Sequence changes in a minibinder against a HEAT repeat protein

The target was a HEAT repeat domain-containing protein from Micrococcaceae.

Target sequence: MDRHDWDVHLPEPHRPRPDAGPVPPAAVLAGLESEDWQVREAACRVAGGQGVTEAERALEGLLADPDPRVRSAAAHALGTVGRESAARVLHGLVMDPDSVLASAAEEALERIAERLGRPDLRPGTDY

Starting binder sequence: DAARDMTPEEKQRAIDELERRWERHIRSYVRRLRRAGASDEEIAEALEEKKRESMRKLMERLGEDLSGVEARVRADVAEVMR

Computed backbone of the complex, before any changes:
């Protein structure tokens, strides 16, 4: 089995240091392009958790990722960092046949609309 | 194996969630199609295709057969288009 740098150099699950700094945006962006779906999924979570606004376009692309776990993680991350362009894509997904993705898109739209003060972007509107 | 058979209650909740999302979004979807110039017939066909595919994927995940899906989809779309 081939081991990636991510597998070899990432510690086993353990608490990060209490004062550890955020993951640099460049590292988040690189993780979003990883060939390993687990790394792509984790990078989505970091992008959302750290508010990496630079990731918005990459996250929008991951809404079509072949792995459904990456798709839903990207939708959730866009709830945190997405703006109107992300909302437009997410509105196209609220009736997606993948029910996990559709639910994540609904939740993301609620958060985007609230964060931007844009109730017209909420799911169920005519946007 | 992490996958286990779903209980009847779990299956019903999944079906209810699909129906709730359908109800929540369908009117705005219809209005969007009308703004794009779609006829009532084109809209009905698009809705049937979308709901049929959503129901098919759901039933596959639940391990249920597709009996009655087509009739339900047609009835639901007919209700929306009234």
């Amino acid at each position: 089995m081939d081991r990636h740098d991510w597998d070899v150099h990432l510690p086993e699950p353990h608490r990060p240091r209490p004062d550890a700094g955020p993951v640099p945006p460049a590292a988040v962006l690189a993780g979003l392009e990883s060939e390993d779906w687990q790394v792509r999924e984790a990078a989505c979570r970091v992008a959302g958790g750290q508010g990496v606004t630079e990731a918005e376009r990459a996250l929008e692309g991951l809404l079509a990722d072949p792995d459904p776990r990456v798709r839903s993680a990207a939708a959730h991350a866009l709830g945190t960092v997405g703006r109107e362009s992300a909302a437009r894509v997410l509105h196209g997904l609220v009736m997606d046949p993948d029910s996990v993705l559709a639910s994540a898109a609904e939740e993301a739209l609620e958060r985007i609309a609230e964060r931007l003060g844009r109730p017209d972007l909420r799911p169920g509107t005519d946007y | 194996d992490a996958a286990r058979d779903m209980t009847p209650e779990e299956k019903q909740r999944a079906i209810d969630e699909l129906e709730r999302r359908w109800e929540r979004h369908i009117r705005s979807y219809v209005r969007r199609l009308r703004r794009a110039g779609a006829s009532d017939e084109e809209i009905a066909e698009a809705l049937e295709e979308k709901k049929r595919e959503s129901m098919r994927k759901l039933m596959e995940r639940l391990g249920e057969d597709l009996s009655g899906v087509e009739a339900r989809v047609r009835a639901d779309v007919a209700e929306v288009m009234r």

All structures and binding effects described here were predicted by computation, and none was measured experimentally.

1. H25Y ranked better than the starting design. In the binder's first helix, His25 had lain against target Val94, Met95, Glu106 and Pro123, hydrogen bonding to Glu106 and the Gly124 backbone. Tyr25 kept all but the Gly124 bond, packing against that residue instead, and binder Arg21 gained a salt bridge to target Glu106. The larger ring probably filled this partly nonpolar site more fully while still offering a polar tip. This variant became the current lead.

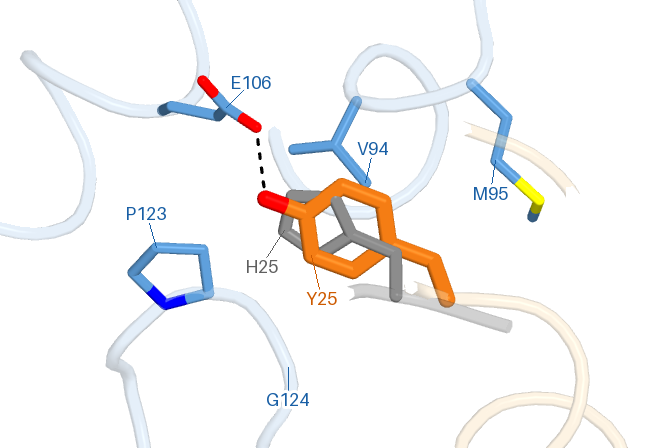
H25Y with target Val94, Met95, Glu106, Pro123 and Gly124, showing the old side chain in gray, the new in orange and target residues in blue. These views use one predicted model apiece and draw its polar contacts as dashes; only those that persist from model to model count as bonds in the text.

2. R21Y sharply reduced predicted binding. Binder Arg21 had touched target Ala102, hydrogen bonded to the Val94 backbone and paired with Glu106. The variant could not be placed reliably on the target, plausibly because a rigid, neutral ring cannot replace a flexible cation beside a carboxylate.

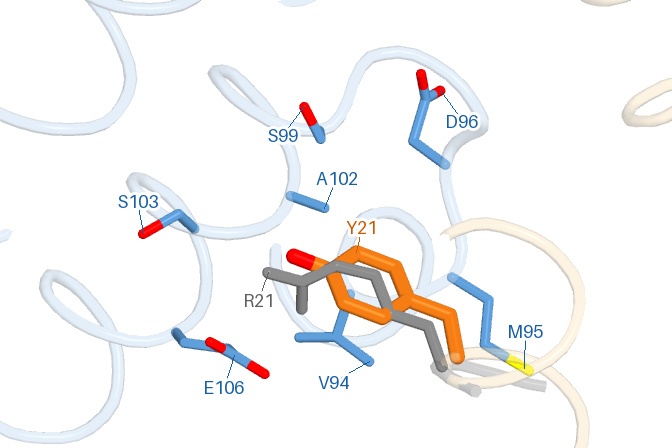
R21Y, overlaid on the earlier pose, with target Val94, Ala102 and Glu106.

3. R13E, Y29W, A46I and M59L together were predicted to be beneficial. Of these binder positions, only 29 touched the target consistently: Tyr29 had rested on target Met95, whereas Trp29 also covered His91 and Gly92. Binder Arg32 gained hydrogen bonds to target His91 and the Asp120 backbone, although binder Arg31 lost its salt bridge to target Asp126. The broader indole ring is a plausible cause of the gain, but it was not tested alone. All four changes were carried forward.

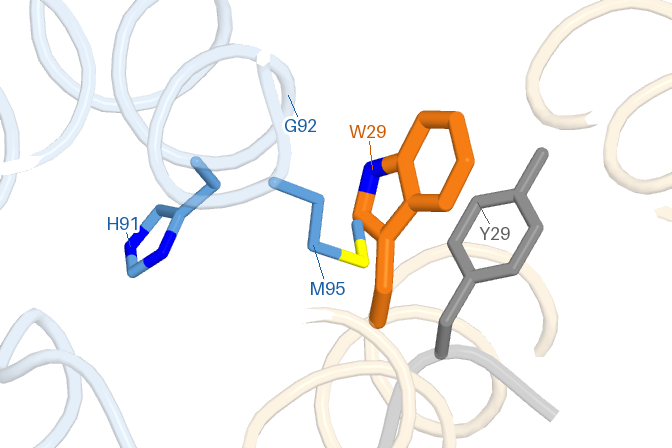
Y29W with target His91, Gly92 and Met95.

4. S28Q with R32Y ranked much worse than the current lead. On the first helix, Gln28 extended the backbone bonding of Ser28 from target Gly124 to Thr125 as well. Binder Arg32, however, had bonded to target His91 and the backbones of Asp120 and Arg122, and Tyr32 exchanged these for Arg88. The loss of that bridge between a target helix and loop may have outweighed anything glutamine added.

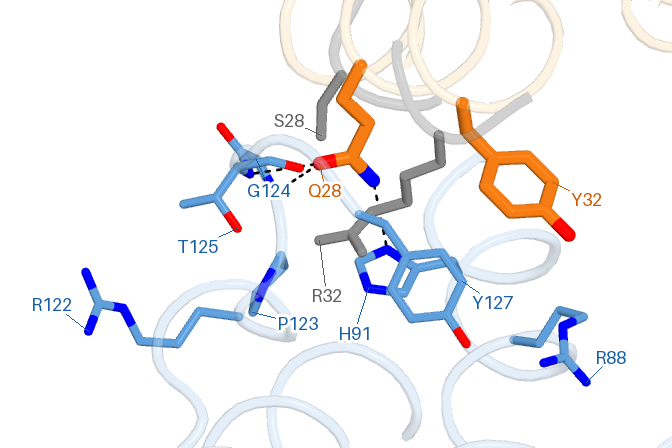
S28Q and R32Y with target Arg88, His91, Arg122, Gly124 and Thr125.

5. The combination of R31F, R32Y, K50M and K57R was expected to reduce affinity greatly, and its binding mode was uncertain. Besides removing Arg32 and the marginally engaged Arg31, it altered the binder's second helix, where Lys50 had bonded to the target Gly92 backbone and Lys57 had paired with Asp96. Three positive side chains were lost against an acidic target, though their separate effects were unknown.

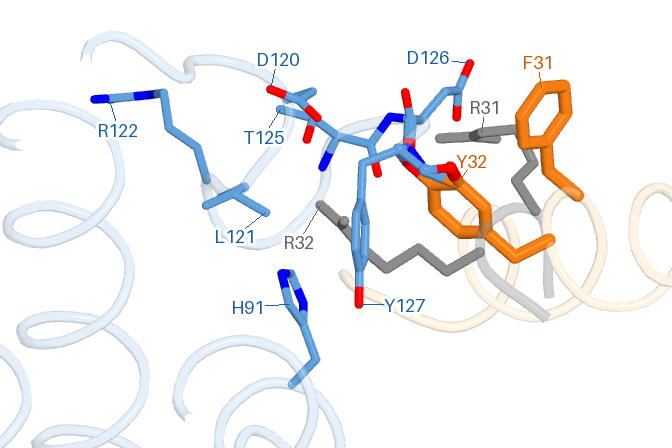
R31F and R32Y with target His91, Asp120, Arg122, Thr125 and Tyr127.

6. Predicted binding fell steeply with R32E and S54T. Glu32 lost the arginine's hydrogen bonds and only grazed target Thr125, consistent with a carboxylate being unable to donate to backbone carbonyls. On the second helix, Thr54 lay against target Met95, where Ser54 had met Pro97. Binder Leu18, Tyr25 and Trp29 also lost some packing, suggesting a wider disturbance.

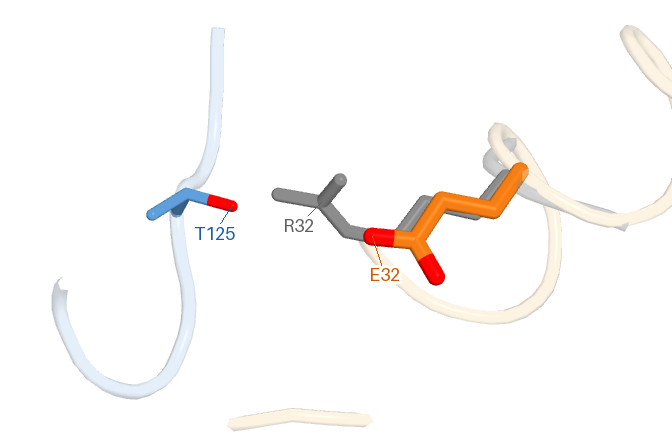
R32E with target Thr125, the earlier binder overlaid on the new pose.

7. L18I, Y25P, R32Q and R61K were jointly predicted to be strongly deleterious, and no dependable complex emerged. Binder Leu18 and Arg61 had both engaged target Pro97, while Tyr25 and Arg32 had held the target's helices and terminal loop together with the binder. Proline was a likely contributor, since it removes the aromatic ring and interrupts helical hydrogen bonding, but the other changes could also have mattered.

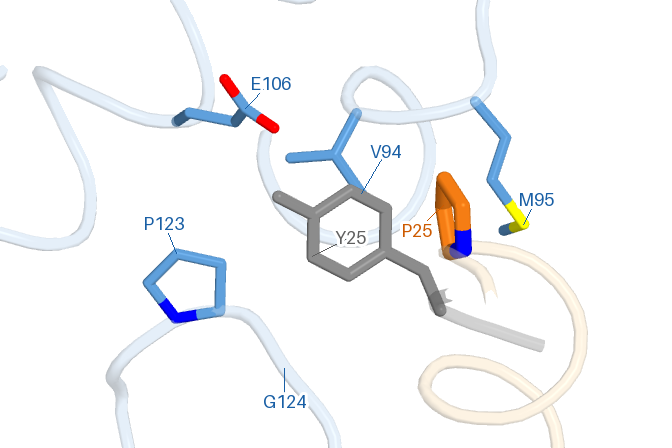
Y25P, overlaid on the earlier pose, with target Val94, Met95, Glu106, Pro123 and Gly124.

8. R32M with R35F ranked far worse, leaving the binder's position unresolved. Binder Arg35 had made no persistent contact, so the loss of Arg32 was the more obvious explanation. Methionine offers a long, flexible chain but no donors for the target's Asp120 and Arg122 backbones. Harm from an exposed Phe35 could not be excluded.

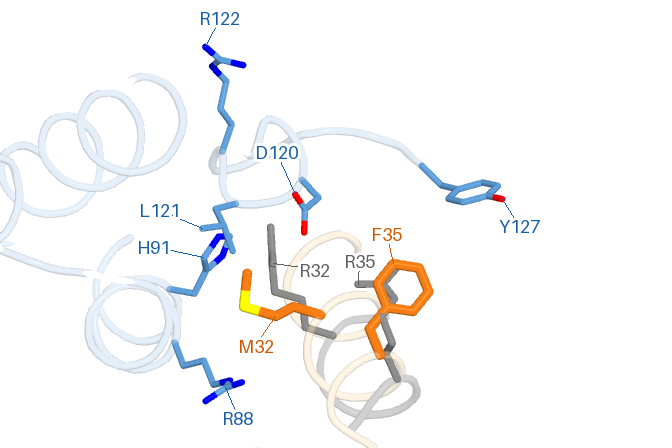
R32M and R35F with target His91, Asp120, Arg122 and Tyr127.

9. L18F and S28D improved predicted binding. Phe18 sat on target Pro97 as Leu18 had, and aromatic rings generally stack well on proline. Asp28 retained the serine's hydrogen bond to the target Gly124 backbone and added packing there. Binder Arg35 also reached the target Tyr127 backbone, and binder Lys50 met target Met95. Either change could have supplied the benefit, and both entered the current lead.

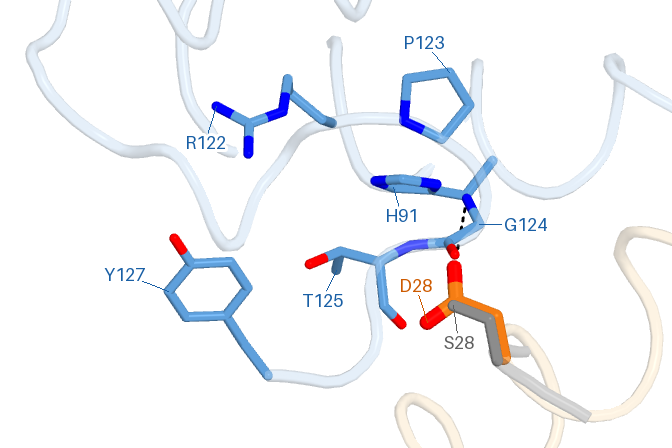
S28D with target Pro123, Gly124 and Thr125.

10. L58F was expected to weaken affinity substantially. Leu58, on the binder's second helix, had packed against target Pro97, and the variant had no well-defined bound arrangement. With binder Phe18 already on that proline, another large ring may have overcrowded the site.

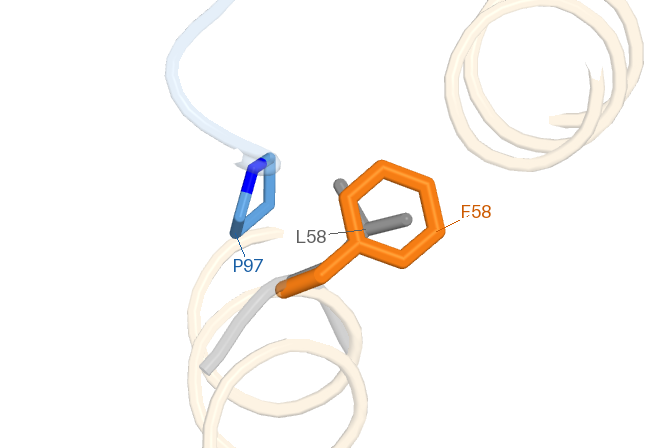
L58F, overlaid on the earlier pose, with target Pro97.

11. Together, F18Y, I26A, R35N and R61G ranked much worse and gave no trustworthy model of the complex. Binder Phe18 and Ile26 had covered target Pro97 and Met95, while binder Arg35 and Arg61 had bonded to the backbones of target Tyr127 and Pro97. Shortening three side chains and adding a hydroxyl to the fourth probably eroded both packing and polar contacts.

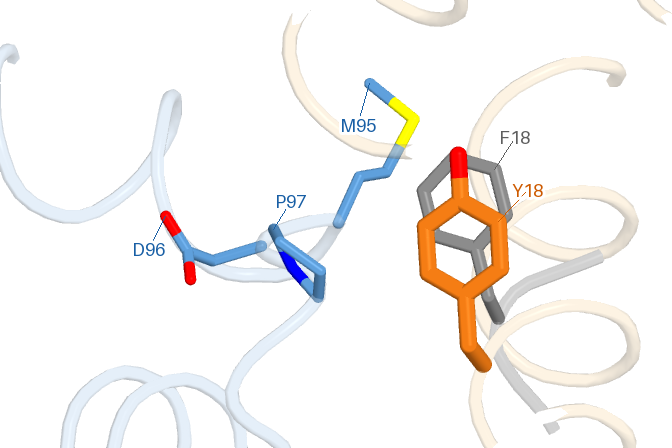
F18Y with target Met95, Asp96 and Pro97.

12. R21K with Y25W was predicted to be highly deleterious, and the binder found no convincing placement. Both changes preserved the general character of binder residues that had contacted target Val94 and Glu106. However, lysine lacks arginine's spread of hydrogen bond donors, and tryptophan is bulkier than tyrosine and has no hydroxyl. The site appeared to need a closer match than charge or aromaticity alone.

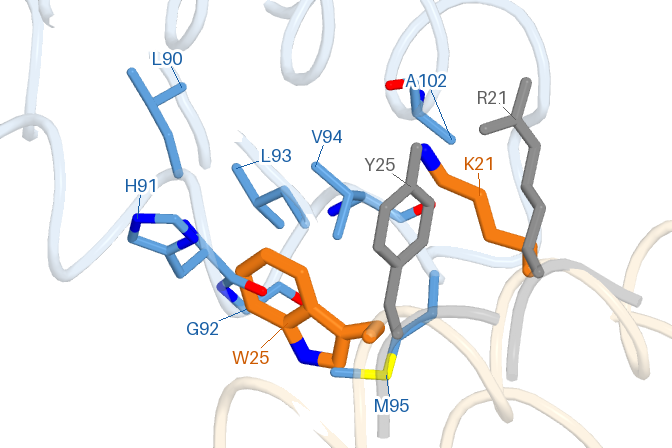
R21K and Y25W, overlaid on the earlier pose, with target Val94, Met95 and Ala102.

13. Y25Q, D28E, R35E and L58I greatly reduced predicted binding, with no reliable structure for the pair. The binder lost its ring against target Met95 and Pro123, lengthened the side chain facing Gly124, and reversed the charge that had met the Tyr127 backbone. Isoleucine also altered the shape presented to target Pro97. Any of these could have contributed.

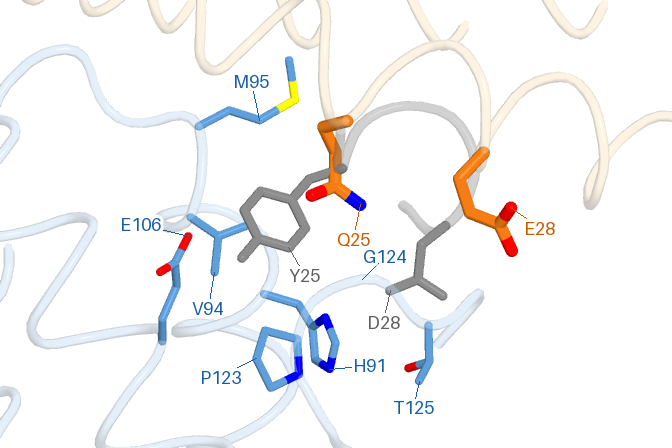
Y25Q and D28E with target Val94, Met95, Glu106, Pro123 and Gly124.

14. The variant carrying W29I and S67A ranked far below the current lead, and its docking was uncertain. Ser67 lay in a binder loop without lasting target contact, whereas Trp29 had spanned target His91, Gly92 and Met95. Isoleucine was probably too compact to cover this patch, where glycine leaves room for a flat ring to approach the backbone.

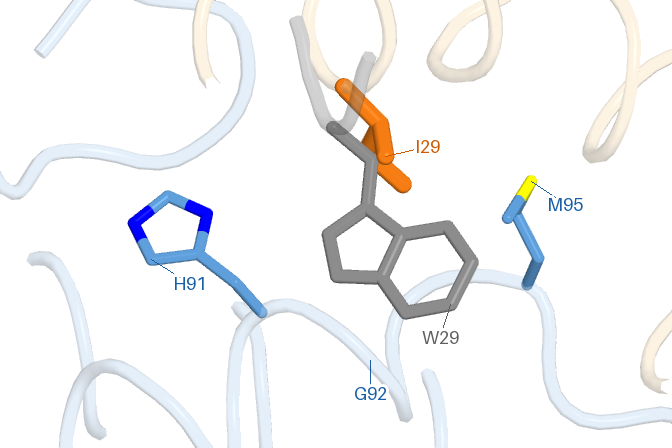
W29I with target His91, Gly92 and Met95.

15. R24I and R31Q were expected to lower affinity markedly, and the complex was poorly defined. Binder Arg24 had only brushed target Glu106, but binder Arg31 by now bonded to the target Thr125 backbone and formed a salt bridge with Asp126. Neutral glutamine could not reproduce that pairing, and removing both charges may have weakened attraction to the acidic surface.

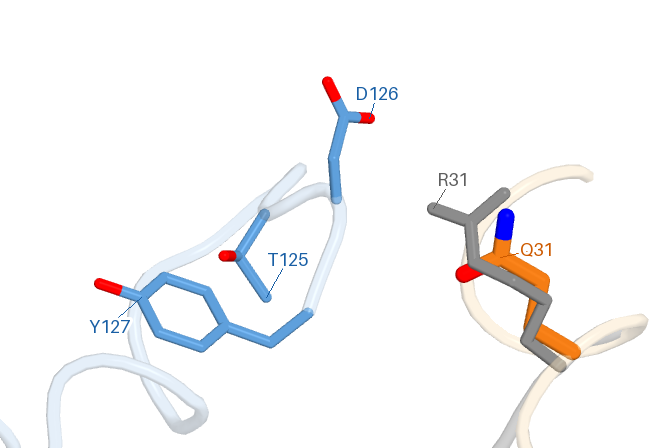
R31Q, overlaid on the earlier pose, with target Thr125, Asp126 and Tyr127.

16. D28G ranked worse. Gly28 gave up the aspartate's contacts with target Gly124 and only skimmed Asp126. Binder Arg31 and Arg32 lost their bonds to the target's Thr125, Asp120 and Arg122 backbones, although binder Arg35 gained a salt bridge to target Asp126. Asp28 may therefore have helped align the neighboring arginines with the loop, and glycine may also have loosened the helix.

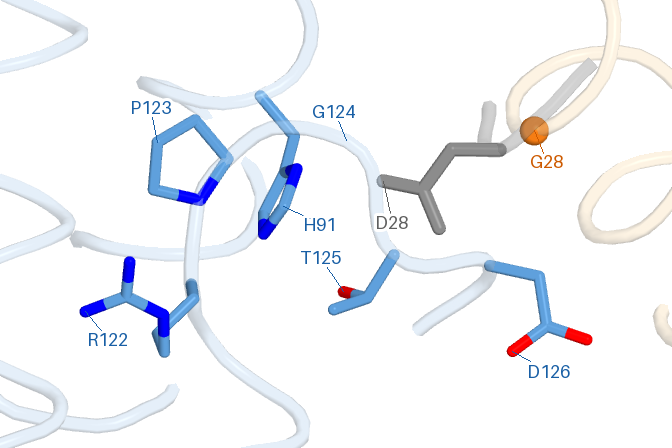
D28G with target Arg122, Gly124, Thr125 and Asp126.

The best design was the one from round 9, carrying R13E, L18F, H25Y, S28D, Y29W, A46I and M59L. It ranked far better than the starting binder, and its interface was modelled with confidence.

Final binder sequence: DAARDMTPEEKQEAIDEFERRWERYIRDWVRRLRRAGASDEEIAEILEEKKRESMRKLLERLGEDLSGVEARVRADVAEVMR

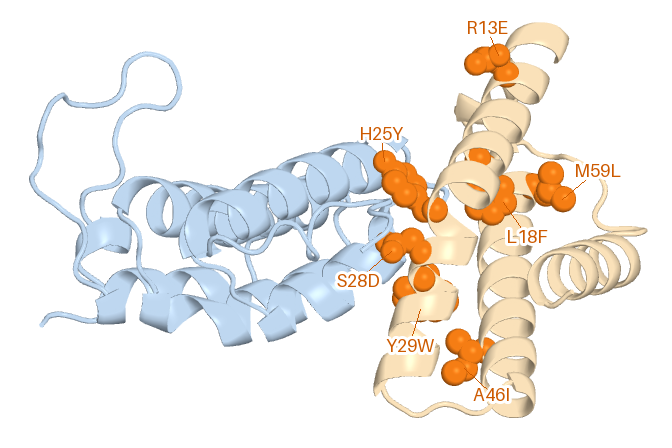
The final complex, with the target in pale blue, the binder in pale orange and side chains that differ from the start as orange spheres.

The predictions favored a binder that covered the target's Met95 and Pro97 with closely fitted nonpolar groups. Binder Tyr25, Ile26 and Trp29 gathered around target Met95, with tyrosine also bonding to Glu106 and tryptophan extending over His91 and Gly92. Binder Phe18, Ser54 and Leu58 surrounded target Pro97, and binder Lys50 and Arg61 added backbone bonds at target Gly92 and Pro97.

The polar surface favored binder arginines: Arg21 for target Glu106, Arg31 for Asp126, and Arg32 for His91 and the Asp120 and Arg122 backbones. Target Gly124 suited a short hydrogen bond acceptor such as binder Asp28. Single changes argued against tyrosine at binder position 21, phenylalanine at 58 and glycine at 28. Combined changes argued, less directly, against replacing Tyr25, Trp29, Arg31 or, most consistently, Arg32.